# Editing a minibinder against a MarR-type protein

How can a small protein grip a surface that offers little exposed hydrocarbon? The site on this target, an HTH marR-type domain-containing protein from Lacticaseibacillus, is mostly helical, with modest nonpolar patches set among polar and charged side chains. A binder has to cover those patches while compensating the polar groups for the water it displaces.

Target sequence: MNTAYLLMETAKQLKHQLNFALSKEGTTAQQWAVLEALDRLAPASSPITAARVAAEIDSDRQTTAAVVLRLADKGWLSRTPSTEDKRAIVLALTTAGKAKVAALQTVASRTLTTFLHPLPAAQQEQLTDMLTQLLEENHD

Starting minibinder, 86 residues: QYSIDEILGAIFSRAGLPEDKEYVRFLDQIEDKLLEAEINGGELDLEEIKELISEFLSRKGFSQKRIEEIINEVISMIEEFLEDLQ

Co-folded model of the target and the binder:
């Protein structure tokens, strides 16, 4: 059993546990990604569009567009025409959306804590360091 | 393996009807069923999904040939999604 196989299988298992936890909250993984991206991008003064969100979360535009419409219907984000570019729709979290982000952050954190629990804290830090190094050295 | 979001995105892109409230509610119905399957270990009534898609697209004026093409693609994606849950 090699390291590449173990890395991929471990990531798959974490994704499965996260998806299960999010589904219990009535939320898909991409819905969480869009909401979290809006929270992260909100401090900037630039308009946030669906295309910008799709780029931020490395998702295709059609999937992201469908997610945005569903989140707007749930009342978690607003869609408004841009005053600067009439073809653009500006996205923002609603008050309910900000509350949902906070709740989902707790769920995601708890999921990760449970997943990493078999490792002592020092080994969890070592794992983070090794993964960070690999990503830094292998980026495009 | 396909995600819930990719399945719904495929329906959305194939129908080509953005920003219709009826369409968004239709997608939400499908989403709710897929979320339930995620929790229950992959149990899902595929014939019910086919009926929902067929009825909605027929009301929107799609040809039976186009409806069948969309259903076949979406069901294949759902089957792969369910396989990962079992």
């Amino acid at each position: 059993m090699n390291t590449a196989y173990l890395l991929m299988e471990t990531a798959k298992q974490l994704k499965h546990q996260l998806n299960f936890a999010l589904s219990k909250e009535g939320t898909t993984a991409q819905q969480w990604a869009v909401l979290e991206a809006l929270d992260r991008l909100a401090p900037a003064s630039s308009p946030i569009t669906a295309a910008r969100v799709a780029a931020e979360i490395d998702s295709d535009r059609q999937t992201t567009a469908a997610v945005v419409l569903r989140l707007a219907d749930k009342g978690w984000l607003s869609r408004t025409p841009s005053t600067e570019d009439k073809r653009a729709i500006v996205l923002a979290l609603t008050t309910a959306g900000k509350a949902k982000v906070a709740a989902l952050q707790t769920v995601a954190s708890r999921t990760l804590t449970t997943f990493l629990h078999p490792l002592p804290a020092a080994q969890q830090e070592q794992l983070t360091d090794m993964l960070t190094q690999l990503l830094e050295e292998n980026h495009d | 393996q396909y995600s819930i979001d990719e399945i719904l995105g495929a329906i959305f892109s194939r129908a080509g009807l953005p920003e219709d409230k009826e369409y968004v509610r239709f997608l939400d119905q499908i989403e709710d069923k897929l979320l339930e399957a995620e929790i229950n270990g992959g149990e899902l009534d595929l014939e019910e999904i086919k009926e929902l898609i067929s009825e909605f697209l027929s009301r929107k004026g799609f040809s039976q040939k186009r409806i069948e093409e969309i259903i076949n693609e979406v069901i294949s994606m759902i089957e792969e999604f369910l396989e990962d849950l079992q």

All structures and binding effects described here are computed, not observed in an experiment. The binder meets the target with its first two helices and the loop between them. Each step makes one edit to the current lead, the best design so far, and is judged against it.

## Step 1: A10N

How does A10N look for binding?

Result: Poor; predicted binding deteriorates sharply. A10, in binder helix 1, has no stable contact with the target, yet with asparagine there the binder can no longer be placed reliably. Contacts do not explain this. Asparagine is more polar than alanine and less suited to a helix, so it may disturb the binder's own fold. A10 stays.

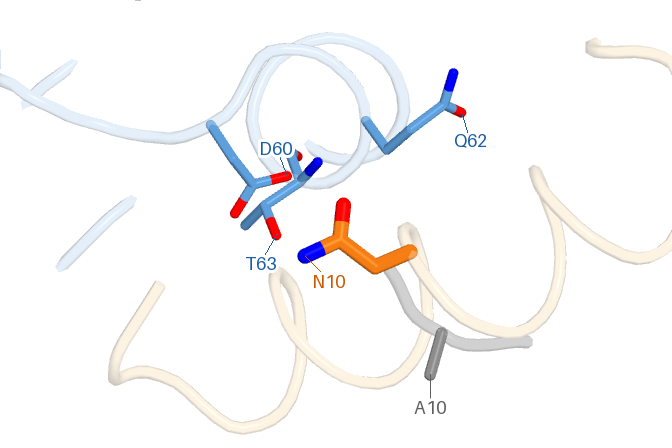
A10N laid onto the earlier design's pose, with the old side chain gray, the new one orange and target residues D60, Q62 and T63 blue. The close-ups each come from a single predicted structure, whose polar contacts are dashed; the text follows the consensus of the predictions, so the two can differ.

## Step 2: F12Y

Following F12Y, how does the binder compare with the current lead?

Result: It is predicted to bind better. F12, in helix 1, rests against target A65, A66 and L69, and tyrosine covers the same nonpolar patch. Its added hydroxyl may suit the patch's polar rim, near target Q62, though the unchanged contacts leave the cause open. F12Y is carried forward.

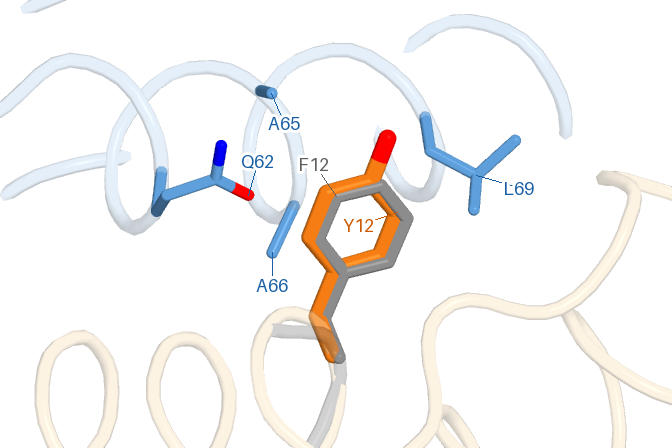
F12Y beside target Q62, A65, A66 and L69.

## Step 3: I39Y

Does I39Y reduce the binder's affinity for the target?

Result: Yes, it reduces the computed affinity. I39, in helix 2, lies against target S23 and K24. Tyrosine keeps K24 and reaches target F20 but leaves S23, suggesting that the long, flat ring fits here less well than a compact side chain. I39 stays.

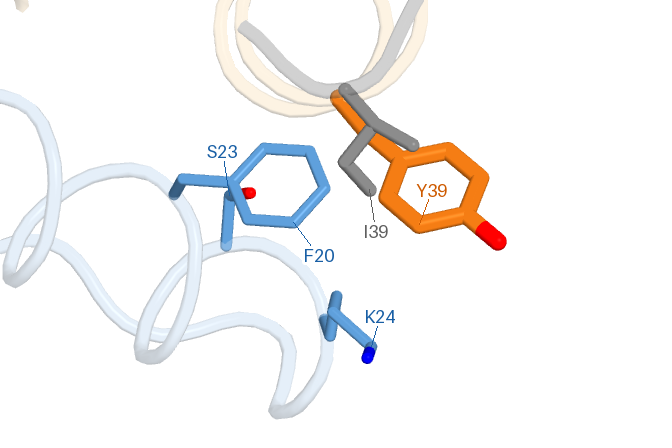
I39Y with target F20, S23 and K24.

## Step 4: Y23F

Would one anticipate the Y23F variant to bind less well than the current lead?

Result: No; better binding is predicted. Neither ring at this helix 2 position makes lasting contact with the target, so the gain has no direct explanation at the interface. Removing the hydroxyl might improve packing within the binder. Y23F joins F12Y in the current lead.

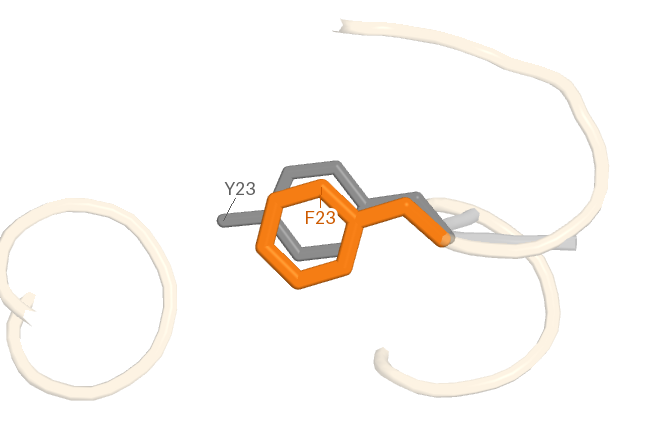
Y23F, with no target residue near enough to be drawn.

## Step 5: Y12W

Put plainly, does Y12W help or harm binding?

Result: Neither, really, in the prediction. Tryptophan meets the same target residues as tyrosine does in the current lead: Q62, A65, A66 and L69. Binder S13 switches from packing against target Q62 to hydrogen bonding with it, and binder V24 picks up target R70. The larger ring appears to fit without adding anything overall, and Y12 stays.

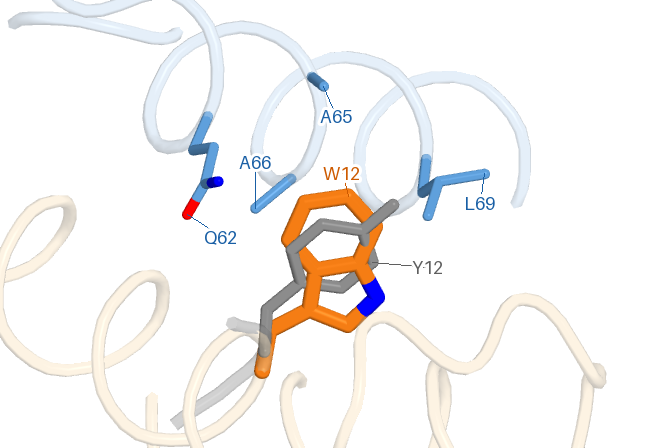
Y12W against target Q62, A65, A66 and L69.

## Step 6: I39L

How does I39L look for binding?

Result: Unremarkable, with modelled binding about the same. In this comparison, isoleucine and leucine both touch target F20, S23 and K24. The two have the same size and differ in where they branch, a distinction this surface seems to ignore. The edit is not kept.

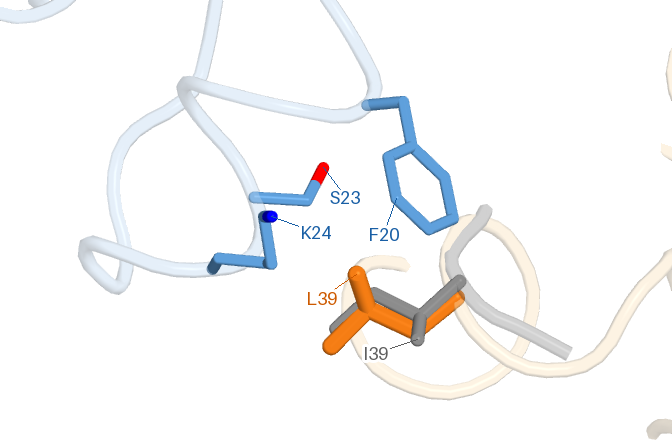
I39L next to target F20, S23 and K24.

## Step 7: V24W

Following V24W, how does binding compare with that of the current lead?

Result: It is predicted to be worse. V24, in helix 2, sits against target L69 and D73. Tryptophan keeps both and extends to target R70, which loses its salt bridge to binder D5 and its packing with binder L8, pairing with binder D28 instead. Binder Y12 also loses target A65. The bulky ring probably unsettles more than its new contact repays. V24 stays.

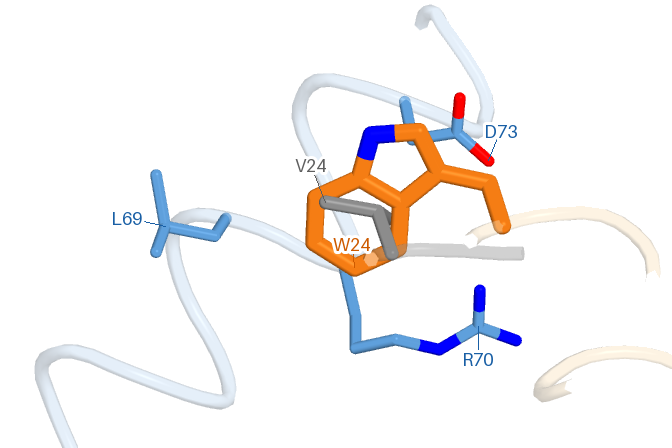
V24W with target L69, R70 and D73.

## Step 8: E6M

Does E6M reduce the binder's affinity?

Result: No, it leaves predicted affinity much as it is. Glutamate at this helix 1 position only grazes target T63, and so does methionine. A nonpolar side chain generally pays off when it is buried, and there seems to be little chance of that here. E6 stays.

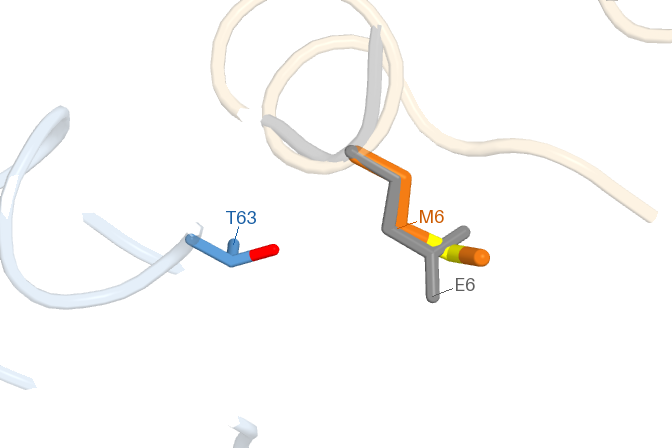
E6M near target T63.

## Step 9: D28L

Would one anticipate weaker binding from the D28L variant?

Result: No; it is expected to bind better. D28, in helix 2, holds a negative charge close to that of target D73. Leucine removes this pairing and packs against target R70, D73 and K74, while binder R25 gains a salt bridge to D73. Arginine and lysine have hydrocarbon stems beneath their charged tips, so even a charged patch can host a leucine. Relief of repulsion and the new contacts may both contribute. The current lead now carries F12Y, Y23F and D28L.

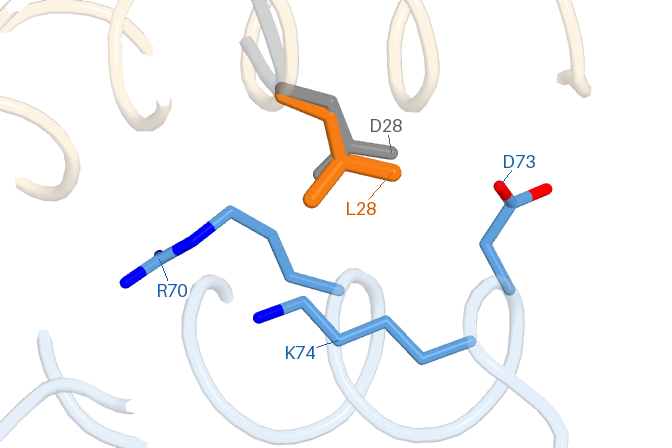
D28L beside target R70, D73 and K74.

## Step 10: E38S

In plain terms, does E38S help or harm binding?

Result: Neither, as computed. E38, in helix 2, leans on target N19 and S23, whereas the shorter serine just brushes target F20 and S23. The glutamate forms no salt bridge with the target, and its packing apparently contributes little. The edit is not adopted.

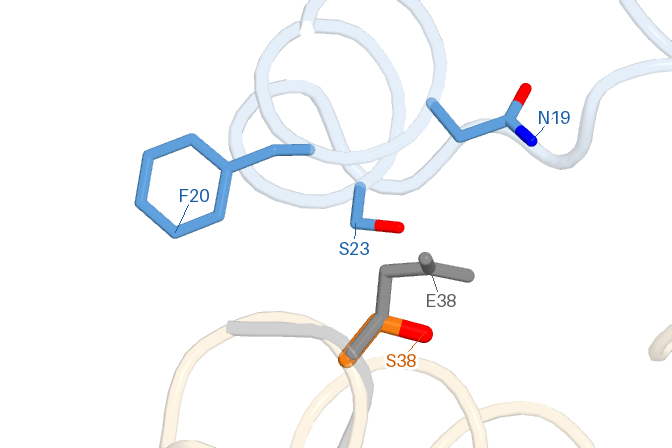
E38S with target N19, F20 and S23.

## Step 11: E38Q

How does E38Q look for binding?

Result: Unremarkable; predicted binding is essentially unchanged. Glutamine has nearly the shape of glutamate and preserves the contacts with target N19 and S23 while dropping the charge. Together with the serine variant, this suggests that neither charge nor length is critical here. E38 stays.

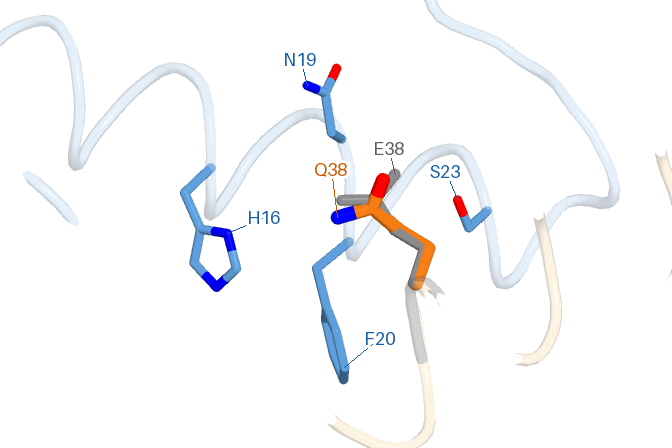
E38Q near target H16, N19, F20 and S23.

## Step 12: S54R

Following S54R, how does the binder compare with the current lead?

Result: It is expected to bind comparably. Position 54 lies in binder helix 3, where neither serine nor arginine holds a contact with the target. The added positive charge presumably sits too far away to matter, and S54 stays.

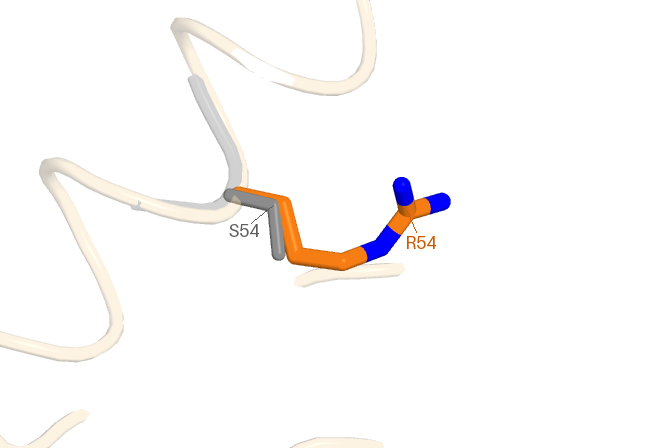
S54R, with no target residue close enough to appear.

## Step 13: V24Y

Does V24Y reduce the binder's affinity for the target?

Result: Yes, predicted affinity falls steeply. Like valine, tyrosine touches target L69 and D73, but contacts elsewhere give way. Binder Y12 loses target Q62, binder E19 loses target L69, and the salt bridge from binder R25 to target D73 breaks. As with tryptophan, the likely cause is a ring too large for the space, which shifts its neighbours. V24 stays.

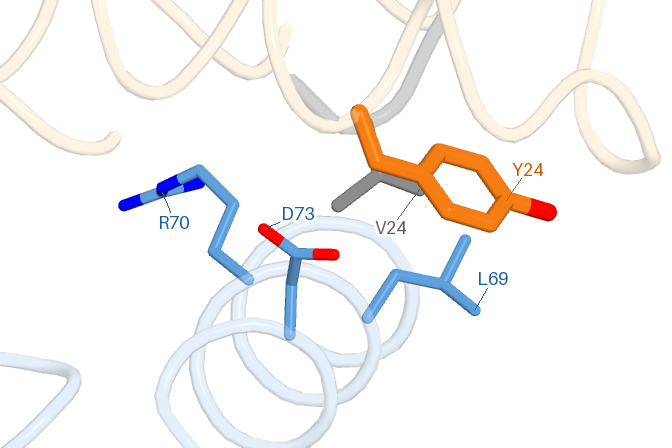
V24Y against target L69, R70 and D73.

## Step 14: I39T

Would one anticipate the I39T variant to bind less well than the current lead?

Result: No, comparable binding is predicted. Threonine retains isoleucine's contacts with target S23 and K24 and adds F20, while binder S13 loses touch with target Q62. Since leucine and threonine are both tolerated and tyrosine fares worse, compactness seems to matter more here than being fully nonpolar. I39 stays.

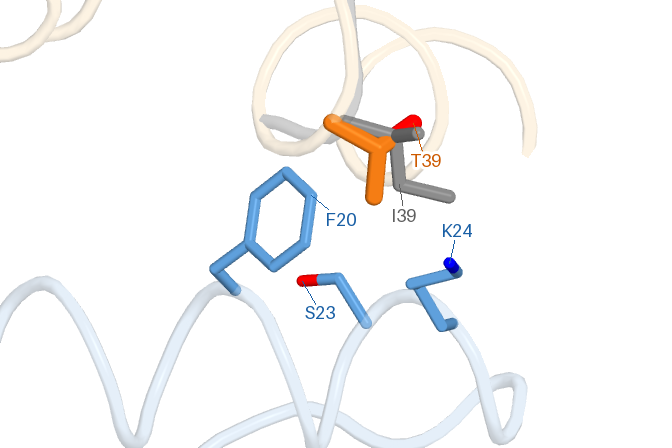
I39T beside target F20, S23 and K24.

## Step 15: G9T

Put simply, does G9T help or harm binding?

Result: Neither, really; modelled binding holds level. G9, in helix 1, skims target Q62, T63 and A66. Threonine makes fuller contact with Q62 and T63, and binder S13 trades packing for a hydrogen bond to Q62. However, binder Y12 loses target A65 and binder L27 loses target R70. The gains and losses may cancel, and G9 stays.

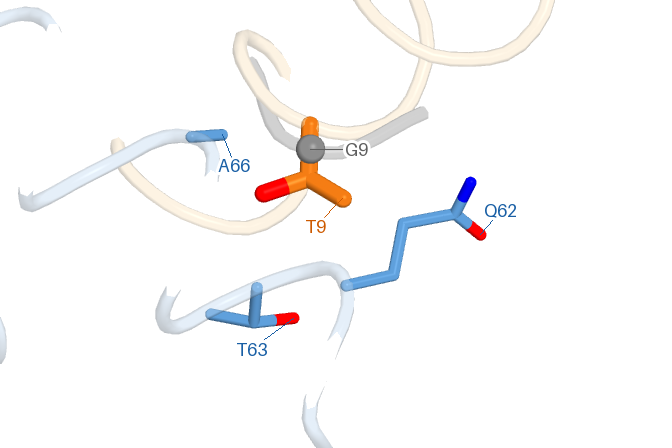
G9T with target Q62, T63 and A66.

## Step 16: E31K

How does E31K look for binding?

Result: Poor; computed binding deteriorates greatly. E31, in helix 2, forms salt bridges with target R70 and K74, hydrogen bonds to target Q31 and rests on target T28. With lysine, no dependable arrangement of the complex emerges. Reversing the charge would put a positive group beside two others, probably turning attraction into repulsion. E31 stays.

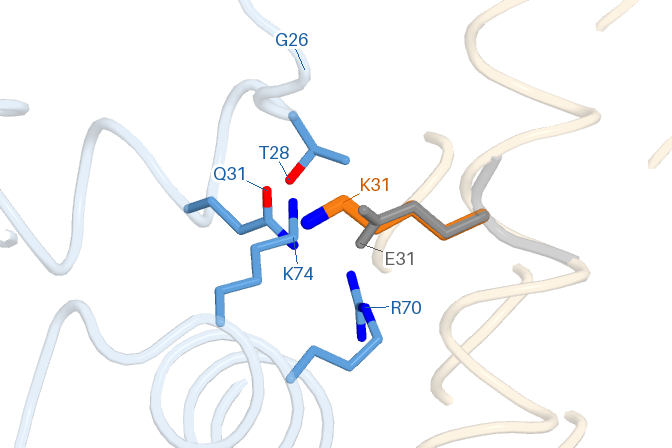
E31K laid onto the earlier design's pose, with target G26, T28, Q31, R70 and K74.

## Step 17: R25K

Following R25K, how does binding compare with that of the current lead?

Result: It is predicted to be similar. R25, in helix 2, packs against target D73 and forms a salt bridge with it. Lysine keeps the charge but makes no persistent contact. The bridge therefore seems dispensable, as salt bridges often are when water competes for both partners. R25 stays.

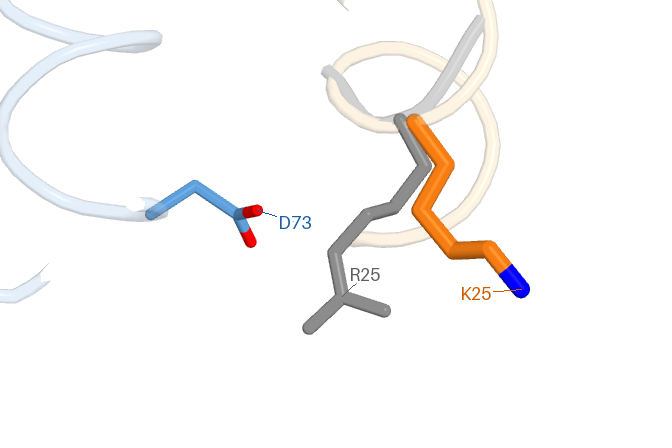
R25K near target D73.

## Step 18: V24T

Does V24T reduce the binder's affinity?

Result: No, predicted affinity stays about where it is. Threonine has valine's branched shape, with a hydroxyl replacing one methyl group, and it keeps the contacts with target L69 and D73. Set beside the two aromatic variants, this points to size as the main constraint. V24 stays.

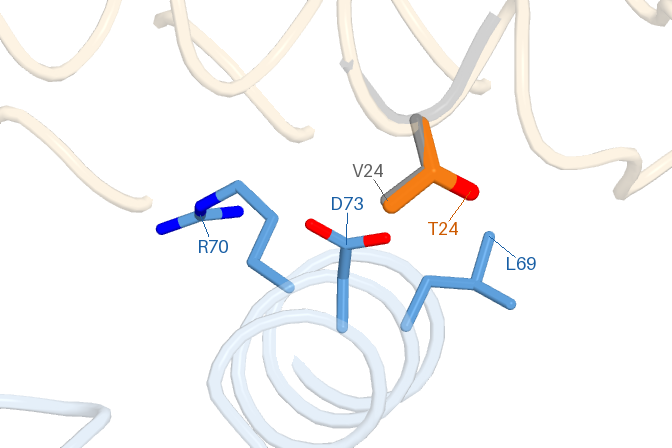
V24T with target L69, R70 and D73.

## Which design comes out best?

The best design carries F12Y, Y23F and D28L. It is predicted to bind far better than the starting design, and its interface is modelled with confidence.

Final sequence: QYSIDEILGAIYSRAGLPEDKEFVRFLLQIEDKLLEAEINGGELDLEEIKELISEFLSRKGFSQKRIEEIINEVISMIEEFLEDLQ

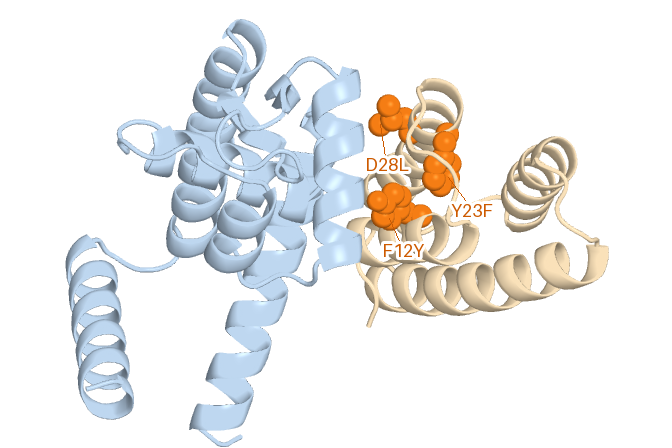
The whole final complex, with the target pale blue, the binder pale orange and the side chains changed by F12Y, Y23F and D28L as orange spheres.

## What does this target want from a binder?

The predictions favor acidic side chains facing the target's basic ones. Binder E31 pairs with target R70 and K74, binder D5 with target R70, and binder E19 with target R79, although only E31 is tested by an edit. Close by, at binder position 28, leucine is favored over aspartate, probably because the acidic target D73 lies alongside.

Over target A65, A66 and L69, they favor an aromatic ring bearing a polar group at binder position 12: tyrosine outperforms phenylalanine, and tryptophan matches tyrosine. Compact side chains suit binder positions 24 (valine or threonine) and 39 (isoleucine, leucine or threonine). Binder residues without direct contacts count too, with phenylalanine preferred to tyrosine at 23 and alanine to asparagine at 10. The edits tried at binder positions 6, 9, 25, 38 and 54 make little predicted difference.

What the predictions disfavor in the binder is a positive charge at 31, an acid next to target D73, a large aromatic ring at 24 or 39, and asparagine at 10.